Researcher: The target is a putative sensor of blue light using FAD, from Rhodospirillales.

Target sequence: MTDDALLCLVYVSRAVVPMGDAELLSLLRQARAANSRVGITGLLLFRHGRFMQALEGPNHAVHGLYSRICLDPRHTDVTTLIKFRPEGRAFAGWSMGFAHVDRIPESDRAGFSSFLQDDFDPAHWTGAPHRAVRLLQAFKEVDNLVEV

Starting nanobody, numbered sequentially along the chain: QVQLVESGGGLVQAGGSLRLSCAASGRLDGLLAMGWYRQAPGKQRELVAAIFADGGTVYGDFVKGRFTISRGNAKNTVYLQMNSLSVEDTAVYYCAALIDPYDDDYVIFTKPKFYWGQGTQVTVSS

Co-folded model of the target and the binder:
């Protein structure tokens, strides 16, 4: 029962090396294929060399994926912002949605102010961690990584 | 407190085999993975192998099928079987455990942490 229960996990991290379009596209292709197999949905944001990602799915699948993410040498300072049991999926239909925040026109960035700060600090979310989920939901339909 | 104790290192001739073992003790709630890293003089510590809580494994590219990680019956023990050793495998081998200290249904602002053993020397002579 608990292993089948839906879990949502949001984390932030810092890329160790520059992440260009080719590196991001490769990461997204791998994530989308793997997530589909294990029932994970979610969304990945990238801004100024930092990741914020939501993962949702069966409890065992989310924890398994997160442990692999924590061992990935392409990023560091992995920090869990929130882990909780939602009543339903926030990212249904998105094996891994993506938004490159730096490519969004400034006029469309309303409601993203805390993530847009240059000194982004996970500790700023301790009082309102559910805002991270709502922020990620606002990016669901952006999908602005251009394939070459 | 989490303690990791390695054993099984030593001197071996090229082409030979060694089996490393690591036992974890202490507060192991939230254990995500256990594994092995190595560090040769003047080089950075690099992943050799890890086994995740779900039983999946990962290996560093240099392993090329020569090493096998496995879990003991007690599940807080891991082994590294190293075969076909070469001089380039000479290093200090560290057991590592990755633990998320808050493995609850509702968690806010935590950081998964690596714990390390003291290391065991593996020396491969030609």
């Amino acid at each position: 029962m608990t292993d089948d229960a839906l879990l949502c996990l949001v984390y932030v991290s810092r890329a160790v090396v520059p992440m260009g379009d080719a590196e991001l596209l490769s990461l997204l292709r791998q994530a989308r294929a793997a997530n589909s197999r294990v029932g994970i949905t979610g969304l990945l944001l990238f801004r100024h060399g930092r990741f914020m990602q939501a993962l949702e799915g069966p409890n065992h699948a989310v924890h398994g994926l997160y442990s692999r993410i924590c061992l990935d040498p392409r990023h560091t300072d992995v920090t869990t912002l929130i882990k909780f049991r939602p009543e339903g999926r926030a990212f249904a239909g998105w094996s891994m949605g993506f938004a490159h925040v730096d490519r969004i026109p400034e006029s469309d960035r309303a409601g993203f102010s805390s993530f847009l700060q240059d000194d982004f600090d996970p500790a700023h979310w301790t009082g309102a961690p559910h805002r991270a989920v709502r922020l990620l939901q606002a990016f669901k339909e952006v999908d602005n990584l251009v394939e070459v | 407190q989490v303690q990791l104790v390695e054993s099984g290192g030593g001197l071996v001739q090229a082409g030979g085999s060694l089996r490393l073992s690591c036992a974890a003790s202490g507060r192991l709630d939230g254990l995500l993975a256990m594994g092995w890293y190595r560090q040769a003089p003047g080089k950075q510590r690099e992943l050799v192998a890890a086994i995740f809580a779900d039983g999946g494994t990962v290996y560093g590219d240099f392993v090329k099928g020569r090493f096998t990680i496995s879990r003991g019956n007690a599940k807080n023990t891991v082994y590294l079987q190293m075969n076909s050793l070469s001089v380039e495998d000479t290093a200090v081998y560290y057991c590592a455990a990755l633990i998320d200290p808050y493995d609850d249904d509702y968690v806010i602002f935590t950081k998964p942490k690596f714990y390390w053993g003291q290391g065991t020397q593996v020396t491969v002579s030609s």

Modeller: All structures and effects on binding discussed here are computed predictions, not measurements.

Researcher: The first trial makes two mutations in the binder's CDR3, F109→P and T110→A. What happens?

Modeller: Predicted binding is greatly improved, and this becomes the incumbent, the design to beat. F109 lies against target T79, P122 and T126 and makes backbone hydrogen bonds with T80 and L81. Proline trades these for packing against target L81 and W125, a hydrophobic patch that plausibly suits its compact ring. A110 keeps threonine's backbone bond to target T80. Contacts also shift elsewhere, with binder L32 reaching target Y66 and binder D105 losing its salt bridge to target R85. This trial alone cannot divide the credit.

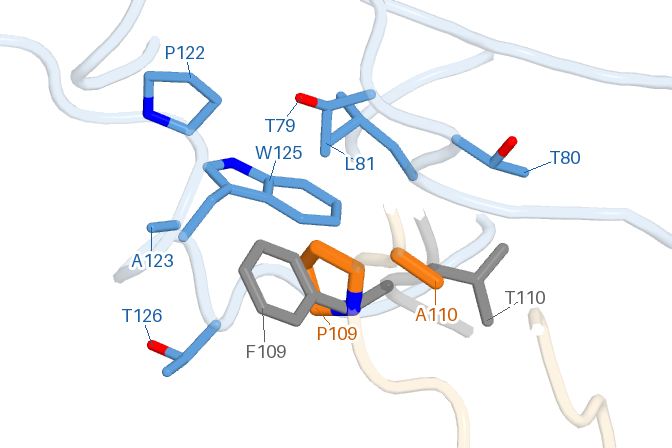
F109→P and T110→A, with old side chains gray, new ones orange, and target residues including T80, L81, P122 and W125 blue. Dashes in these pictures mark polar contacts in a single prediction; the discussion ignores those that don't recur across predictions.

Researcher: Keeping both, what does A110→Q do?

Modeller: The predicted effect is strongly negative. Alanine makes the backbone bond to target T80, whereas the glutamine variant cannot be placed reliably on the target, so there are no new contacts to explain the loss. A110 stays.

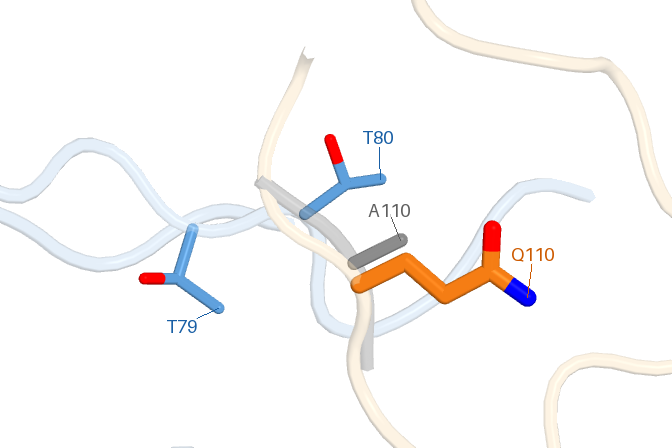
A110→Q beside target T79 and T80.

Researcher: What about L98→F with Y102→V, both in CDR3?

Modeller: Predicted binding is essentially unchanged. L98 only grazes target S67 and C70, while the larger phenylalanine rests against C70 and L71. At 102, valine retains the packing with target T80 and I82 but meets K83 through a backbone hydrogen bond instead. The mutations could each be neutral or could offset one another, and neither is kept.

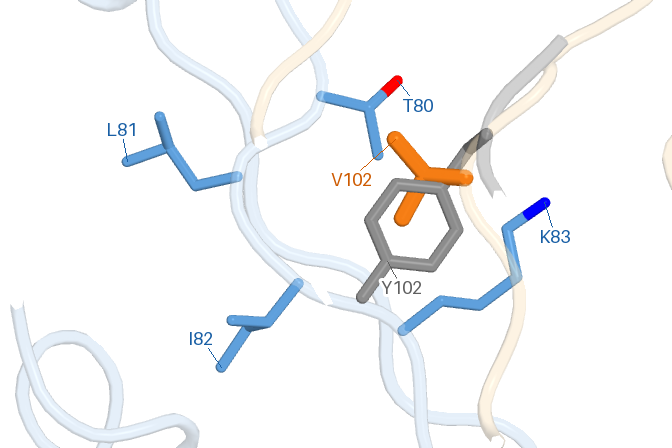
Y102→V beside target T80, L81, I82 and K83.

Researcher: And G56→Q in CDR2 together with L98→I?

Modeller: That pair is predicted to be severely damaging, so the incumbent stands. Beforehand, G56 only brushes target R68, and L98 sits at the fringe of target S67 and C70. Afterwards there is no trustworthy bound arrangement. Losing glycine's flexibility or adding a branch near the backbone might disturb the loops, but neither mutation can be singled out.

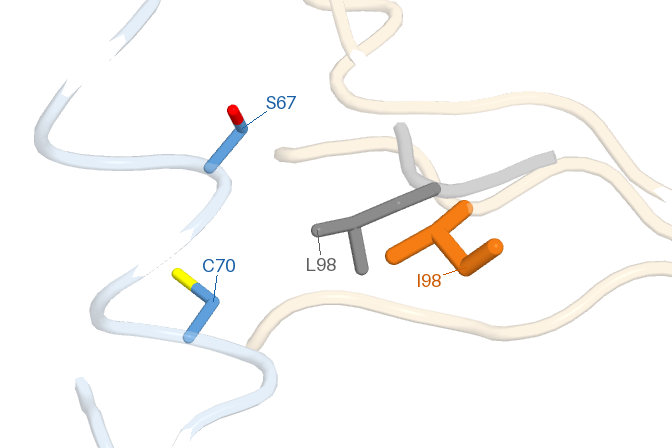
L98→I near target S67 and C70.

Researcher: How does V107→P in CDR3 fare?

Modeller: It is predicted to be advantageous and joins the incumbent. Valine touches target I82 and P129, yet proline has no persistent target contact, so direct interactions do not explain the gain. Proline restricts the backbone and may favor a loop shape that suits the site.

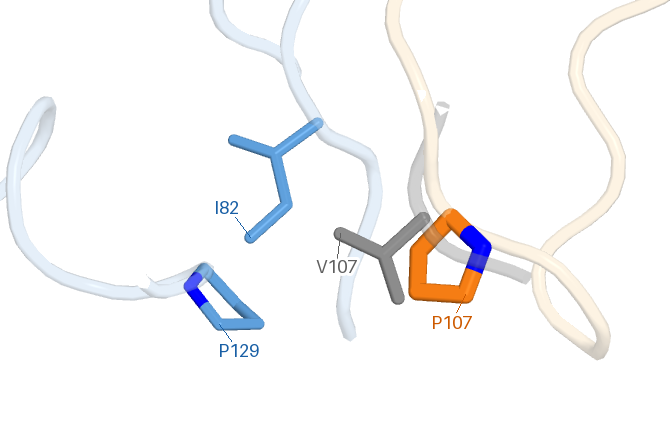
V107→P with target I82 and P129.

Researcher: On that background, what comes of Y102→I plus A110→Y?

Modeller: Predicted binding is reduced, and both are dropped. Y102 lies across target T80, I82 and K83 and hydrogen-bonds to the K83 backbone, while isoleucine makes no lasting contact. Y110 keeps the backbone bond to target T80, packs against that residue and hydrogen-bonds to K83. Other contacts disappear, including binder P109 with target L81. The lost tyrosine at 102 is a plausible cause, though the trial does not isolate it.

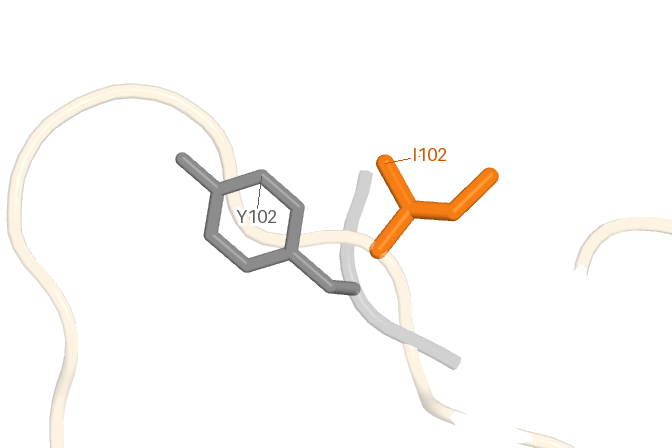
Y102→I, with the old binder laid onto the new pose and no target residue close enough to draw.

Researcher: What does F52→V do in CDR2?

Modeller: The predicted effect is positive, and V52 is carried forward. Phenylalanine contacts S67, R68 and L71 on the target helix, and valine keeps the first two. Binder A33 now reaches target L71, and the backbones of binder L32 and A53 hydrogen-bond to target S67. Removing the bulky, nonpolar ring may let these loops settle more comfortably against the helix.

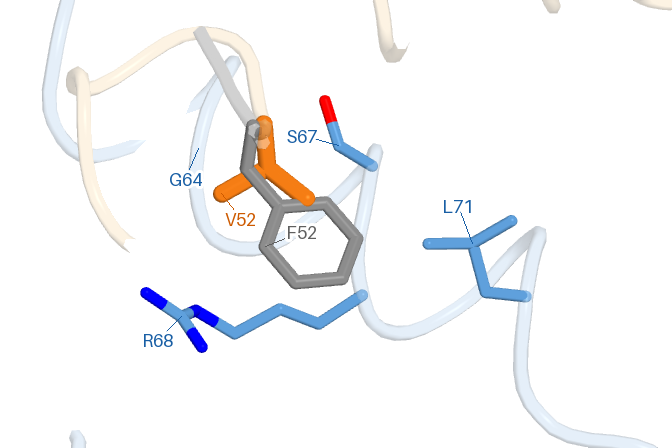
F52→V beside target G64, S67, R68 and L71.

Researcher: Back in CDR3, what about K111→M?

Modeller: It is predicted to be tolerated, without a gain, so K111 remains. Lysine forms a salt bridge with target D77 and leans on T79, while methionine simply packs against D77. The charge pair appears dispensable, perhaps because forming it means giving up favorable interactions with water.

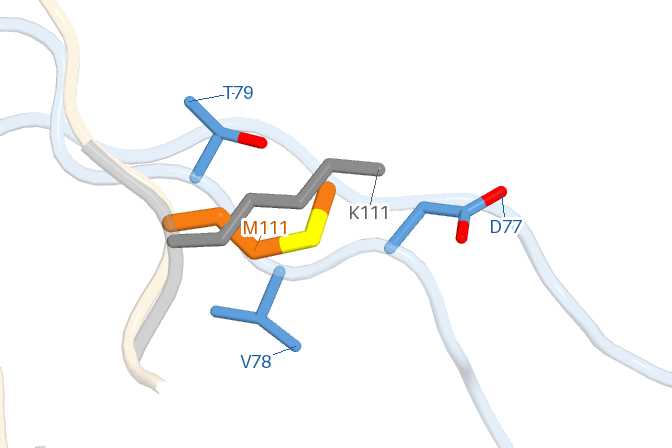
K111→M beside target D77, V78 and T79.

Researcher: And P112→T, next door?

Modeller: Predicted binding stays about level. Proline sits against target Y66 and C70. Threonine keeps Y66, loses C70 and hydrogen-bonds to the target V78 backbone through both its backbone and its side chain, having donors that proline lacks. The new bonds may only compensate for lost packing and rigidity. The incumbent keeps P112.

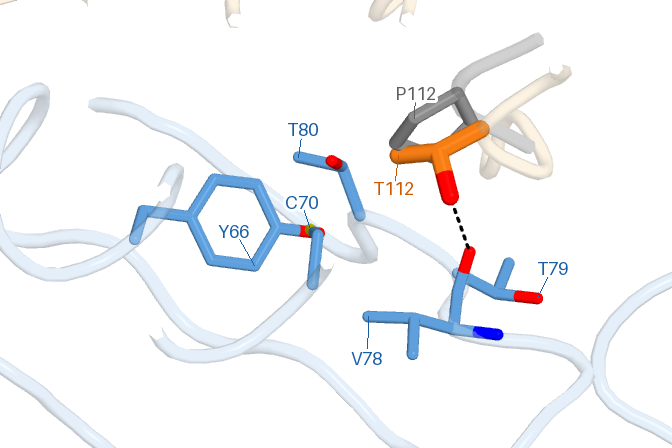
P112→T among target Y66, C70, V78, T79 and T80.

Researcher: What is the result of K111→R?

Modeller: The predicted effect is neutral, and lysine stays. Arginine preserves the positive charge and the salt bridge to target D77, packing against D77 in place of T79. As with methionine, this suggests some latitude among long side chains here.

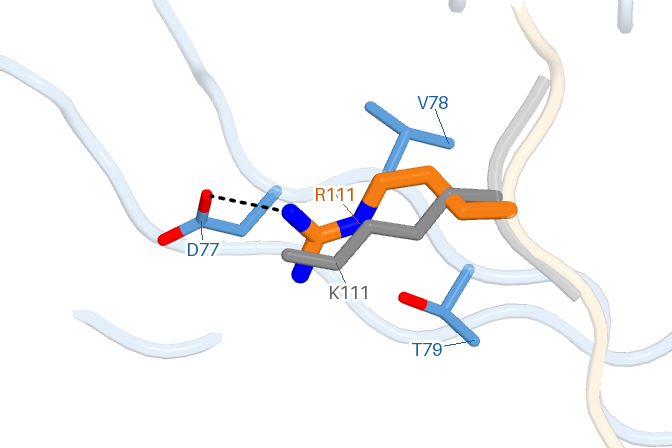
K111→R near target D77, V78 and T79.

Researcher: How does V52→H compare with the incumbent?

Modeller: Predicted binding is about the same, so valine is retained. Histidine still contacts target S67 and R68 and adds a hydrogen bond to S67. The contacts that binder L32, A33 and A53 gained with valine vanish, while binder L32 reaches target H63 and binder L98 reaches target L71. Valine's particular network therefore seems replaceable: a polar ring, somewhat smaller than phenylalanine's, offers another fit.

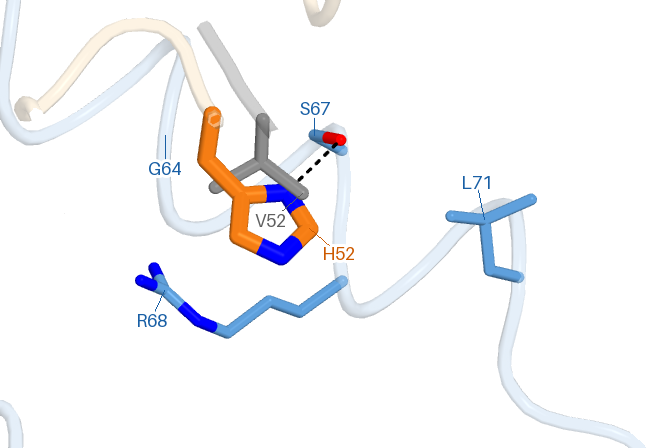
V52→H beside target G64, S67, R68 and L71.

Researcher: What happens with Y102→F alone?

Modeller: It leaves predicted binding effectively unchanged and is not adopted. Removing the hydroxyl costs the hydrogen bond to the target K83 backbone, but the ring still covers T80, I82 and K83. That suggests the hydroxyl contributes little.

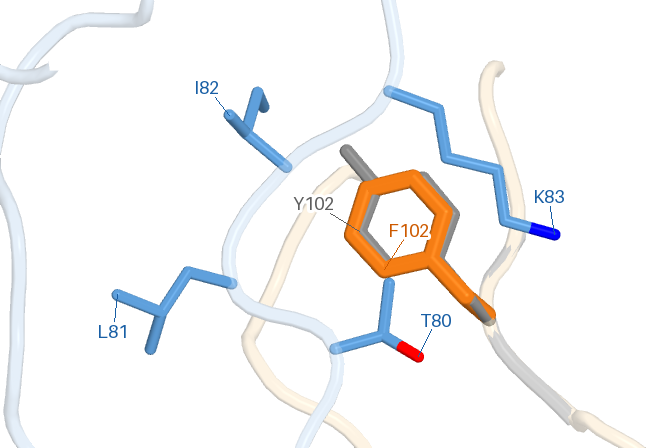
Y102→F alongside target T80, L81, I82 and K83.

Researcher: And P112→L?

Modeller: Leucine is predicted to be tolerated, with no advantage over the incumbent. It keeps proline's contacts with target Y66 and C70 and adds packing and a backbone bond with V78. Binder P109 loses contact with target W125, however, so a local gain may be paid for further along the loop. Proline stays.

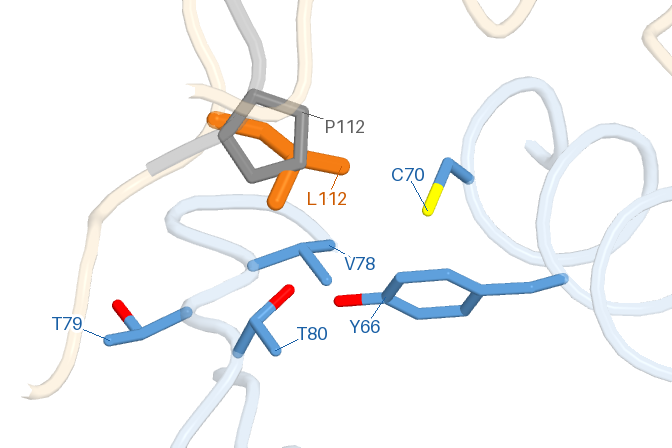
P112→L among target Y66, C70, V78, T79 and T80.

Researcher: What does A110→V give?

Modeller: There is no appreciable predicted effect, and alanine is kept. Both residues make the same backbone bond with target T80, and valine's extra methyl groups find no additional contact.

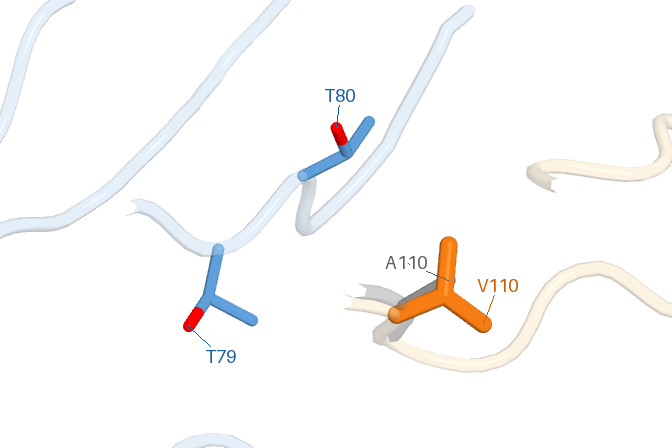
A110→V beside target T79 and T80.

Researcher: What about A110→T, which restores the starting residue?

Modeller: Predicted binding is practically unchanged, so the incumbent holds. The backbone bond to target T80 persists. Since threonine and alanine are interchangeable in this background, F109→P probably supplies most of the first trial's gain.

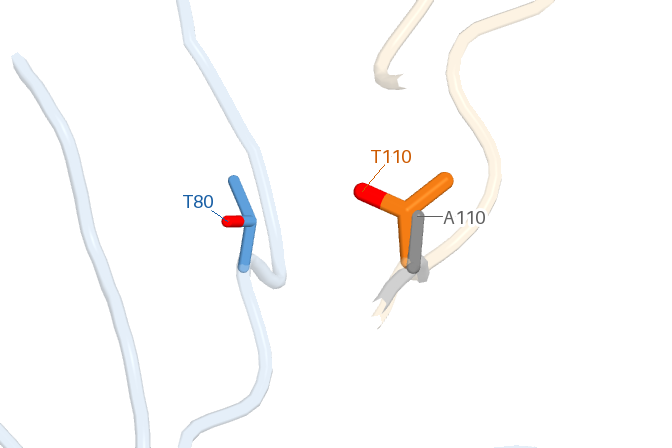
A110→T beside target T80.

Researcher: How does D104→Q in CDR3 turn out?

Modeller: The predicted effect is negligible, and D104 remains. Aspartate only skims target K83, whereas the longer, neutral glutamine rests against it. Elsewhere, binder A33 loses contact with target L71. A negative charge at 104 seems unnecessary despite the nearby lysine.

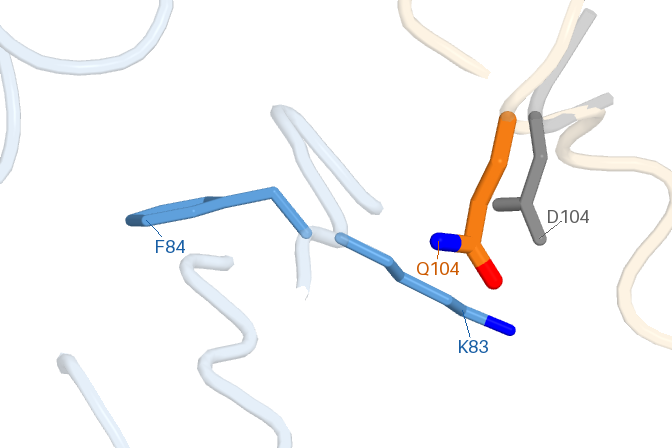
D104→Q near target K83 and F84.

Researcher: Which design comes out best overall?

Modeller: The incumbent carrying F52→V, V107→P, F109→P and T110→A. Its predicted binding is greatly improved over the start, with moderate confidence in the modelled interface.

Its sequence is: QVQLVESGGGLVQAGGSLRLSCAASGRLDGLLAMGWYRQAPGKQRELVAAIVADGGTVYGDFVKGRFTISRGNAKNTVYLQMNSLSVEDTAVYYCAALIDPYDDDYPIPAKPKFYWGQGTQVTVSS

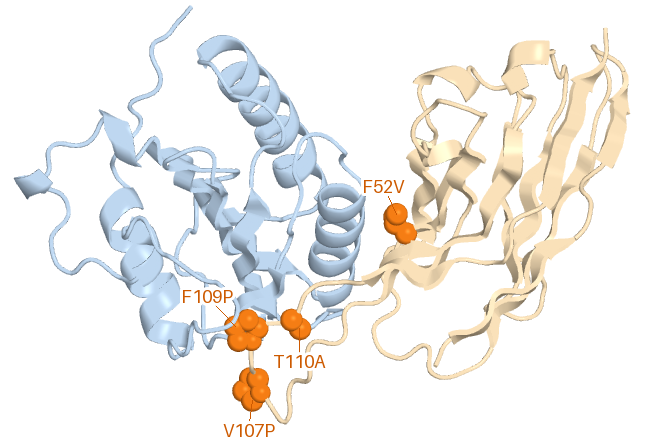
The whole final complex, with the target pale blue, the binder pale orange and side chains that differ from the start as orange spheres.

Researcher: What does this target want from a binder?

Modeller: The predictions favor covering both the target helix from H63 to L71 and the stretch from D77 to K83. On the helix, binder L32, A33, L98, P112 and F114 supply nonpolar packing, and binder D54 pairs with target R68. At binder position 52, valine is favored over phenylalanine, and histidine does about as well as valine.

Along the target strand, the predictions favor an aromatic ring at binder 102 and a backbone bond from binder 110 to target T80, which alanine, valine and threonine all provide. Binder D100 adds a salt bridge to target K83. Proline is favored at binder 107, possibly for loop shape, and probably at 109, against target L81, P122 and W125. There is more freedom at binder 111, which accepts lysine, arginine or methionine, and at 112, which accepts proline, threonine or leucine.

The predictions argue against glutamine at 110 and against two pairs whose members remain unseparated: G56→Q with L98→I, and Y102→I with A110→Y. They also favor judging the whole interface, since an extra local contact often leaves predicted binding unchanged.